Antibody binding to a Streptomyces LysM protein

The antibody Fv studied here covers a mixed surface on a LysM peptidoglycan-binding domain-containing protein from Streptomyces: a charged helix, the loop after it, leucine-bearing strands and a loop nearer the N-terminus. All structures and binding effects are predicted rather than measured, and may be mistaken.

Target sequence: MTGHQADRPTDPQLARAPGSPSTRQLWVVVRGDSLQSIAARHSGRVADWRRIAELNGIDDPSGLRPGRTLLLPGPAEY

Starting design: VH: QVQLVQSGAEVKKPGASVKVSCKGSGYNFTRHLIHWVRQAPGQRLEWIGEISPSRGSAYYNQKFKGRVTLTVDISASTAYMELSSLRSEDTAVYYCARLQLLWGSSPQSGVWGQGTLVTVSS VL: DVVMTQSPLSLPVTPGEPASISCRSSQSQLVYNGGSLINWYLQKPGQSPQLLIYGNSNRYSGVPDRFSGSGSGTDFTLKISRVEAEDVGVYYCMQGLHVPLTFGQGTKVEIK

Structure prediction before any mutation:
């Protein structure tokens, strides 16, 4: 199971809060996730991991643990 | 301990610009966004925007886009907000802040600067 | 923009009694696991805002347990189980899910 924004198959959360392009999204971390893998999957750019870290105030990216909820930038914030 | 210390009060005439500084200490400056928020007398807090110190890039409330510029000087651990074409309605206390939105691996992101009063009078 | 509407706007209290402040959002604040990105701040006279509650229900470091946050979707509440004199000031809710981030109008809590 990959740690998408809880959007497998269709995330009711996305339907309940239909976003403008600037609506931030959430991601529940699963085993095997890194900020880099989440960024690559979510925005298509590995380097966006830094934006995810800043938005969540993460000092040590290696401390990312399964079950944690991350705030992801909205599409317009990339 | 985490601190944000801002520059002193400013008095400006309409049409001028103002640049407010915000020096961070007690944490890794490049790992946390700096948010800017203002409060006009008797009014609610209003979010101006945020800046990524590591990227030097900012995201603005569209209400202020075109008049506000956010920058950082990483070597000085200082963020800046410049507001141009000042009007009397820009009279407010301007704050920098680290905003904490979720609990997670990032402790203590709830710190605000002391505020900088900017008065615009003709 | 998301409008955050607080009620009441003025709340006179007697020390030792409970207080409750409502915050309603014009758009849903619900996120996947039922949480919400709602912060509560207290601004004491002459001071900058100070964080009380983040993520709807988490007390910030050093905040007494008489403060609690709750709610879901569009309706959120800050409760003070027993108001103390040092609790006077203006309370603001803030939503962090939708950009731009937006604050409520404030609720002035004062000793009657």
């Amino acid at each position: 199971m990959t740690g998408h924004q809880a959007d497998r198959p269709t995330d009711p959360q996305l339907a309940r809060a239909p976003g403008s392009p600037s609506t931030r999204q959430l991601w529940v971390v699963v085993r095997g996730d890194s900020l880099q893998s989440i960024a690559a999957r979510h925005s298509g750019r590995v380097a966006d991991w830094r934006r995810i870290a800043e938005l969540n105030g993460i000092d040590d990216p290696s401390g990312l643990r399964p079950g944690r909820t991350l705030l992801l930038p909205g599409p317009a914030e990339y | 301990q985490v601190q944000l210390v801002q520059s002193g009060a400013e008095v400006k005439k309409p049409g001028a610009s103002v640049k407010v500084s915000c020096k961070g200490s007690g944490y890794n400056f490049t790992r946390h966004l700096i948010h800017w928020v203002r409060q006009a007398p008797g009014q609610r807090l209003e979010w101006i925007g945020e800046i990524s110190p590591s990227r030097g890039s900012a995201y603005y409330n569209q209400k202020f886009k075109g008049r506000v510029t956010l920058t950082v000087d990483i070597s000085a651990s200082t963020a800046y907000m410049e507001l141009s074409s000042l009007r009397s309605e820009d009279t407010a206390v301007y704050y920098c802040a680290r905003l904490q939105l979720l609990w997670g691996s990032s402790p203590q992101s709830g710190v605000w600067g002391q505020g900088t009063l900017v008065t615009v009078s003709s | 923009d998301v409008v955050m509407t607080q009620s009441p706007l003025s709340l006179p209290v007697t020390p030792g009694e409970p207080a409750s402040i409502s915050c309603r959002s014009s758009q849903s604040q619900l996120v996947y696991n039922g949480g919400s990105l709602i912060n509560w701040y207290l601004q004491k006279p002459g001071q900058s805002p100070q964080l009380l509650i983040y993520g709807n229900s988490n007390r910030y470091s050093g905040v007494p347990d008489r403060f609690s946050g709750s709610g879901s979707g569009t309706d959120f509440t800050l409760k003070i189980s027993r108001v103390e004199a040092e609790d006077v000031g203006v309370y603001y809710c803030m939503q962090g899910l939708h950009v731009p981030l937006t604050f409520g109008q404030g609720t002035k809590v004062e000793i009657k």

Binder residues are marked HC (heavy chain) or LC (light chain), and unmarked residues belong to the target. Numbering is sequential along each chain. Each design is built from and compared with the current lead, initially the starting design.

Design 1 combines HC R55Y and LC G96K. HC Arg55 sits near the similarly charged Arg51, and LC Gly96 grazes Arg24. Computed binding is about unchanged, and neither change is kept. Neither new side chain can be placed reliably, so the structure offers no explanation.

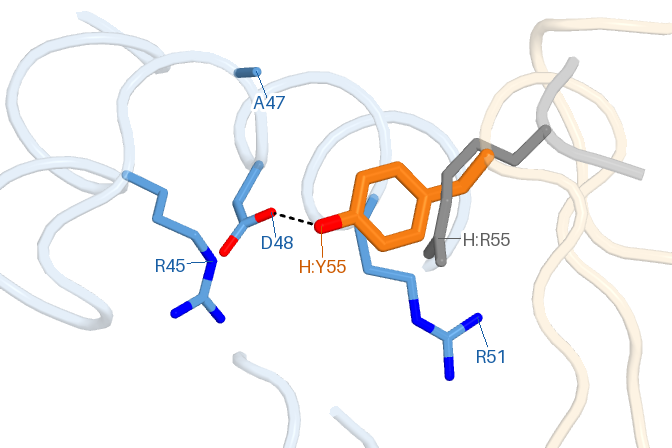
HC R55Y near target Arg45, Ala47, Asp48 and Arg51, with the old side chain gray, the new one orange and target residues blue. Only one of the repeated predictions is pictured each time, with dashes for its possible hydrogen bonds; the text follows the consensus of the predictions, so the two can differ.

Design 2 makes LC Y32G and LC L97K. LC Tyr32 rests on Ala6, while LC Leu97 lies against Arg24 and shares a backbone hydrogen bond with it. The pair is predicted to be tolerated, with no gain, and the lead stays. The pose shifts and the lysine meets Thr23. The backbone bond survives, perhaps because it needs no particular side chain.

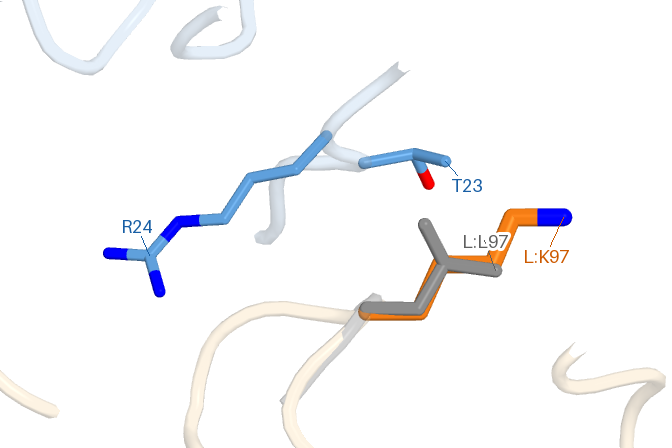
LC L97K with target Thr23 and Arg24, the old binder overlaid on the new pose.

Design 3 introduces HC L33Y and HC W103P. HC Leu33, in CDR-H1, touches the helix at Glu54 and Leu55; HC Trp103 has no steady partner. This is a better predicted binder and becomes the current lead. The tyrosine keeps those contacts and hydrogen-bonds to Arg51 and, through its backbone, to Glu54, while the proline brushes Arg68. A ring with a polar tip plausibly suits this partly charged helix, though either change could contribute.

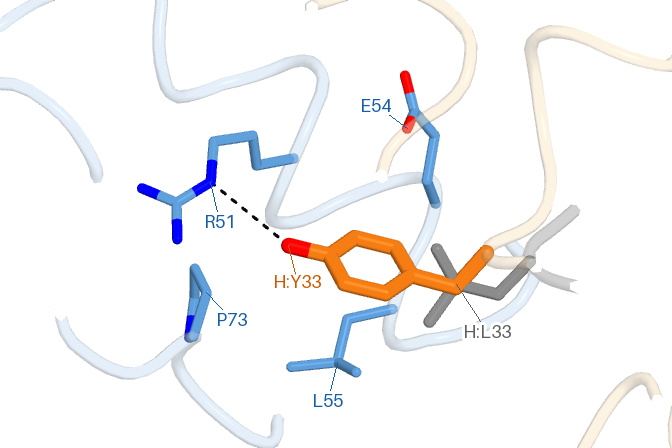
HC L33Y with target Arg51, Glu54, Leu55 and Pro73.

Design 4 alters CDR-H3 with HC G104S and HC S106D. The glycine's backbone hydrogen-bonds to Arg68, and HC Ser106 bonds to Gly57 and Asp59. Computed binding goes down sharply. The new pose is uncertain, but an aspartate beside Asp59 may be repelled, and the loop may need its glycine.

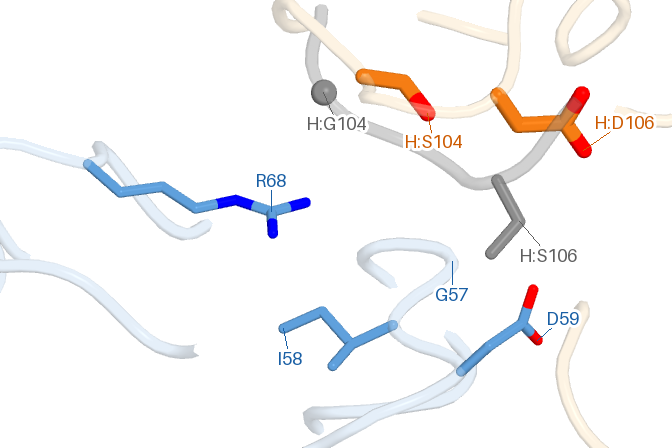
HC G104S and HC S106D with target Gly57, Ile58, Asp59 and Arg68.

Design 5 makes HC Y33E, replacing the ring that spans Arg51, Glu54 and Leu55. It is a poorer predicted binder. Glutamate forms a salt bridge with Arg51 and still touches the other two, but the backbone bond to Glu54 is lost. The charge pair apparently cannot make up for removing the ring and placing an acid beside Glu54.

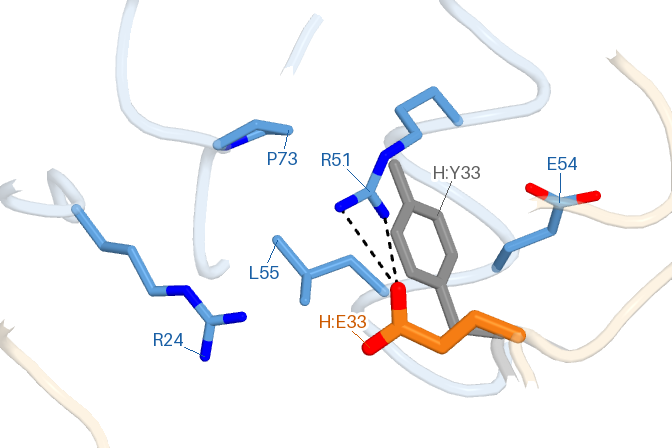
HC Y33E with target Arg24, Arg51, Glu54, Leu55 and Pro73.

Design 6 carries LC V31L in CDR-L1, where valine contacts Leu26 on a strand. Computed binding goes up, and the change is kept. Leucine holds the same partner, while LC Asn33 also reaches Leu26 and LC Leu37 meets Leu71. The longer side chain probably fits this hydrophobic patch more snugly.

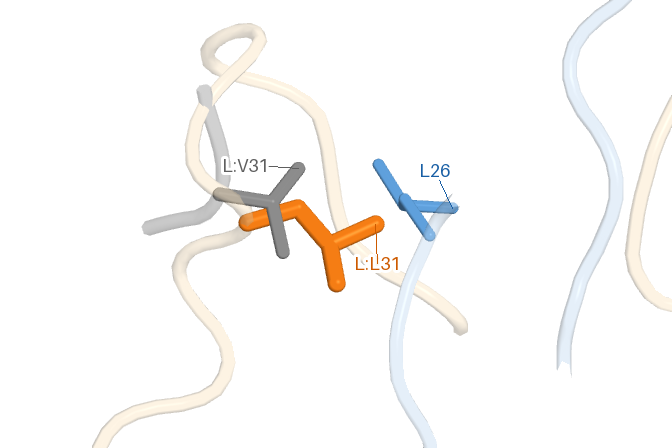
LC V31L with target Leu26.

Design 7 tests HC H32N. The histidine lies against Gly57 and hydrogen-bonds to Asp59. The change is predicted to be very damaging. No dependable pose emerges, but asparagine may be too small to supply both the ring's packing and its hydrogen bond.

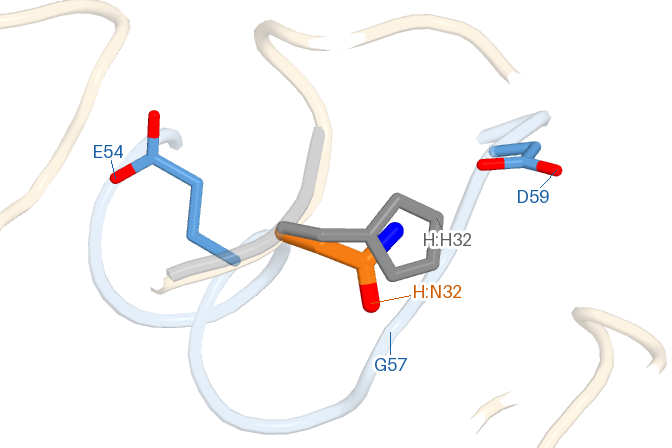
HC H32N with target Glu54, Gly57 and Asp59.

Design 8 makes LC L37V, shortening a side chain that touches Leu71. This is predicted to be advantageous and gives the next lead. Valine still touches Leu71, so the contacts do not explain the gain.

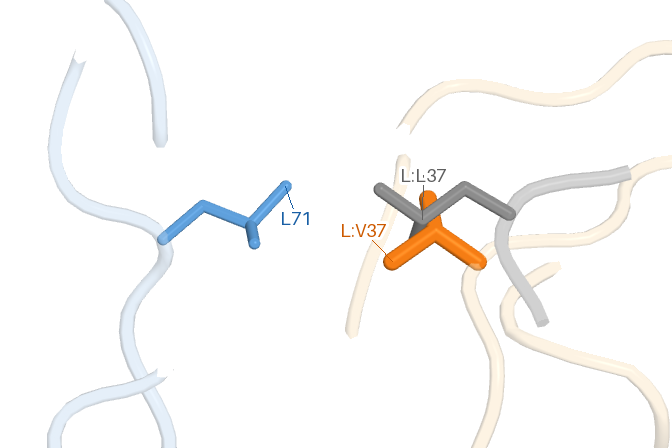
LC L37V with target Leu71.

Design 9 pairs HC Y33L with HC P103I. The tyrosine covers Glu54 and Leu55, with a backbone bond to the former, and the proline's backbone now bonds to Arg68. The result is a much poorer predicted binder. Leucine still contacts the helix, but isoleucine only skims Arg68 and Thr69, and both backbone bonds disappear. This supports the value of the tyrosine and proline together without separating their roles.

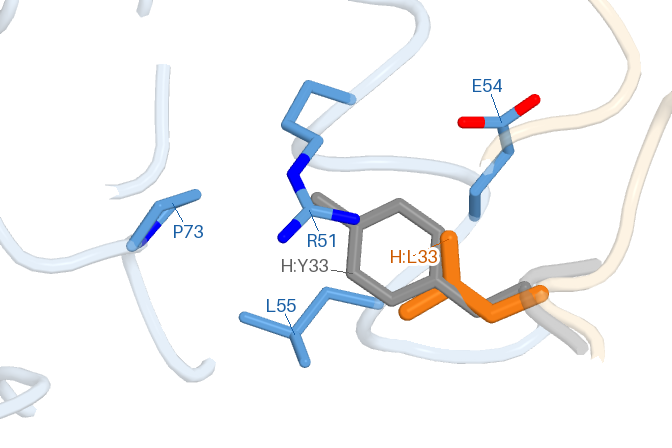
HC Y33L with target Arg51, Glu54, Leu55 and Pro73.

Design 10 places LC V99E in CDR-L3. The valine nestles among Ser22, Arg24 and Glu77, its backbone bonded to Ser22. Computed binding goes down steeply. The glutamate's position is unresolved; despite the nearby arginine, a charge may be costly in a close-fitting site beside Glu77.

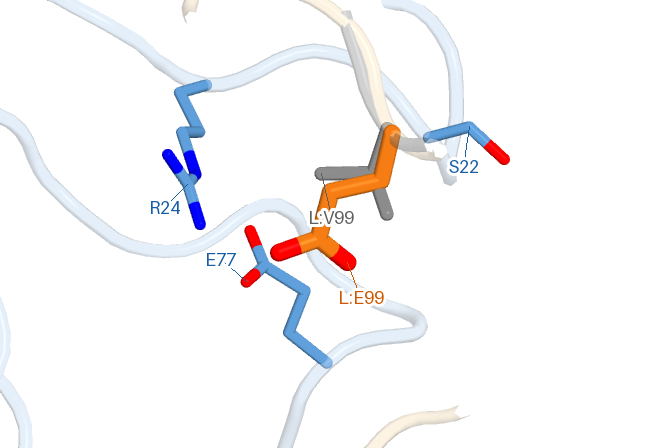
LC V99E overlaid on the earlier pose, with target Ser22, Arg24 and Glu77.

Design 11 combines HC R31Y and HC S105T. The arginine lies along Asp59 and Pro61 and bonds to the Asp59 backbone; the serine bonds to the Asn56 backbone. Together the changes are predicted to be highly damaging. Tyrosine retains only packing against Asp59, and threonine makes slight contact with Arg68. Losing either hydrogen bond could be responsible.

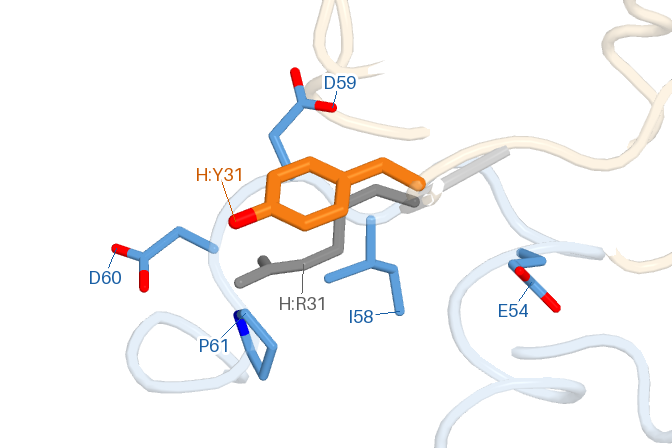
HC R31Y with target Glu54, Ile58, Asp59, Asp60 and Pro61.

Design 12 makes HC R55G and LC L101M. In the current lead, HC Arg55 forms a salt bridge with Asp48 but presses against the positive Arg51, and LC Leu101 hardly reaches Arg24. Computed binding goes up, and both changes carry forward. Glycine has no stable contact, while methionine settles against Arg24. Relief of repulsion or the added packing may help, although removing this arginine in design 1, alongside a different change, brings no gain.

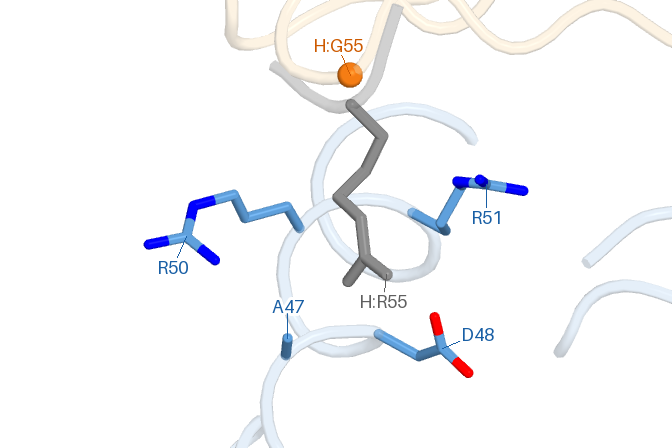
HC R55G with target Ala47, Asp48, Arg50 and Arg51.

Design 13 alters CDR-H2 with HC S52G and HC Y59L. The serine hydrogen-bonds to Glu54, and the tyrosine covers Ala76 and Glu77. This is a far poorer predicted binder. Glycine lacks the bonding hydroxyl, and leucine reaches only Glu77. Either loss, or both, may account for the drop.

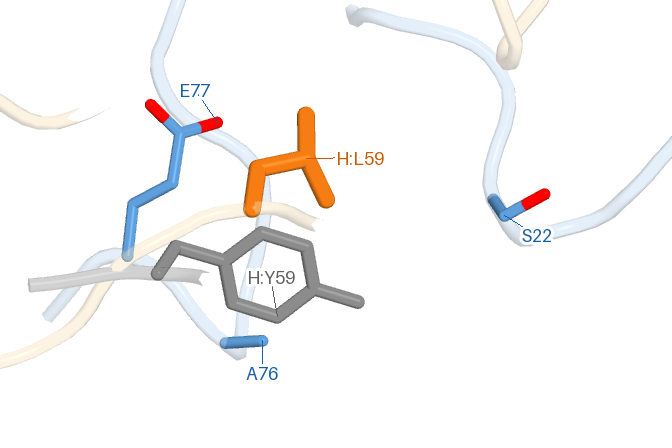
HC Y59L with target Ser22, Ala76 and Glu77.

Design 14 tries LC V99Y at the valine lodged between Ser22, Arg24 and Glu77. The change is predicted to be severely damaging. Tyrosine adds hydrogen bonds to Arg24 and the Gly74 backbone, but gives up Glu77, and HC contacts with Arg51, Ile58 and Ala76 vanish. Its bulk probably disturbs the wider interface more than the new bonds can repay.

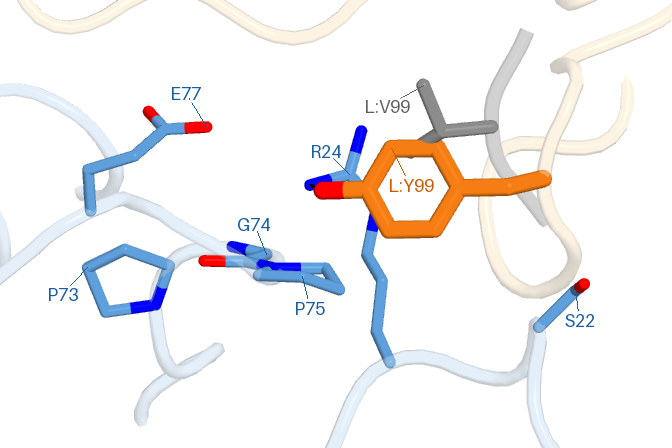
LC V99Y with target Ser22, Arg24, Pro73, Gly74, Pro75 and Glu77.

Design 15 makes HC L102T, where leucine lies across the strand residues Thr69, Leu70 and Leu71. Computed binding goes down. Threonine hydrogen-bonds to Asn56 and the Thr69 backbone, while neighbouring CDR-H3 bonds to Arg68 and Asp59 are lost. Polar contacts seem a poor substitute for hydrophobic cover here.

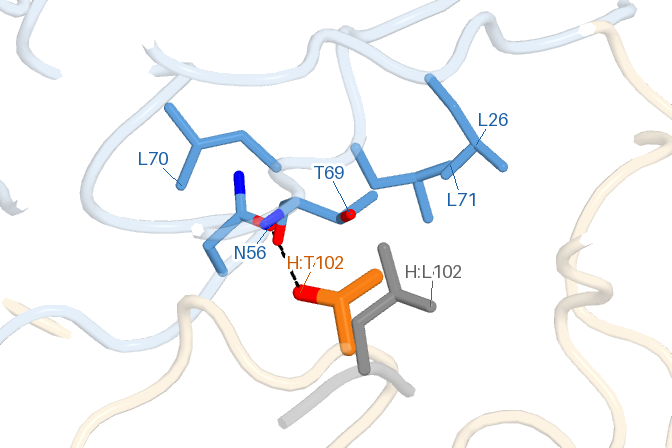
HC L102T with target Leu26, Asn56, Thr69, Leu70 and Leu71.

Design 16 makes HC G104A, adding a methyl group where the backbone bonds to Arg68. It is a much poorer predicted binder. Alanine only grazes Asn56 and Arg68, and the backbone bond between HC Ser106 and Gly57 also goes. Consistent with design 4, the loop may need a shape or close approach that glycine allows.

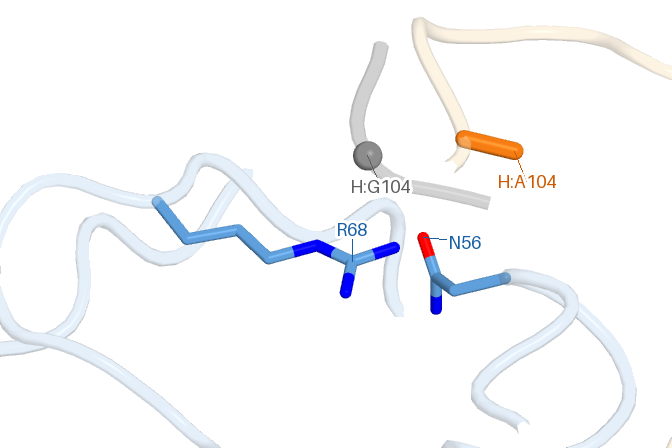
HC G104A with target Asn56 and Arg68.

Design 12 is the best overall and a far better predicted binder than the start. It carries HC L33Y, R55G and W103P, and LC V31L, L37V and L101M.

Final design: VH: QVQLVQSGAEVKKPGASVKVSCKGSGYNFTRHYIHWVRQAPGQRLEWIGEISPSGGSAYYNQKFKGRVTLTVDISASTAYMELSSLRSEDTAVYYCARLQLLPGSSPQSGVWGQGTLVTVSS VL: DVVMTQSPLSLPVTPGEPASISCRSSQSQLLYNGGSVINWYLQKPGQSPQLLIYGNSNRYSGVPDRFSGSGSGTDFTLKISRVEAEDVGVYYCMQGLHVPMTFGQGTKVEIK

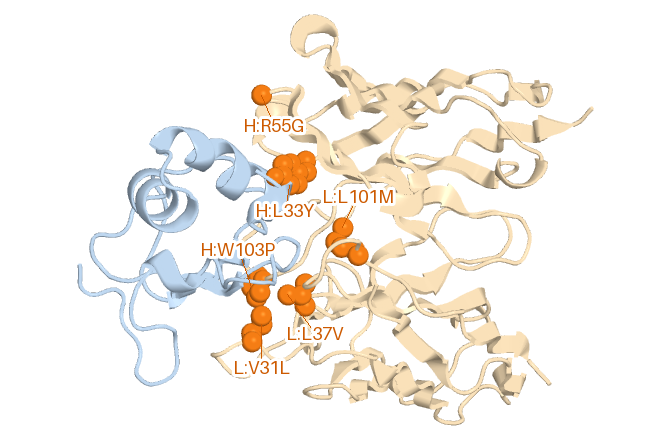
The final complex, with the target pale blue, the binder pale orange and side chains that differ from the start as orange spheres.

On the target's helix, the predictions favor aromatic HC Tyr33 over Glu54 and Leu55, and probably a hydroxyl at HC 52. Along the loop from Asn56 to Asp59, they favor the ring and hydrogen bond of HC His32. Evidence from paired changes also supports keeping HC Arg31, Ser105 and Ser106 on that loop, HC Pro103 by Arg68 and HC Tyr59 over Ala76 and Glu77, and choosing HC Gly55 together with LC Met101.

On the strands, the predictions favor aliphatic side chains: LC Leu31 against Leu26, and LC Val37 and HC Leu102 against Leu71. They also favor glycine at HC 104 and a compact, uncharged valine at LC 99. They argue against acids at HC 33, LC 99 and possibly HC 106, against extra bulk at LC 99 or HC 104, and against trading a good hydrophobic fit for additional hydrogen bonds.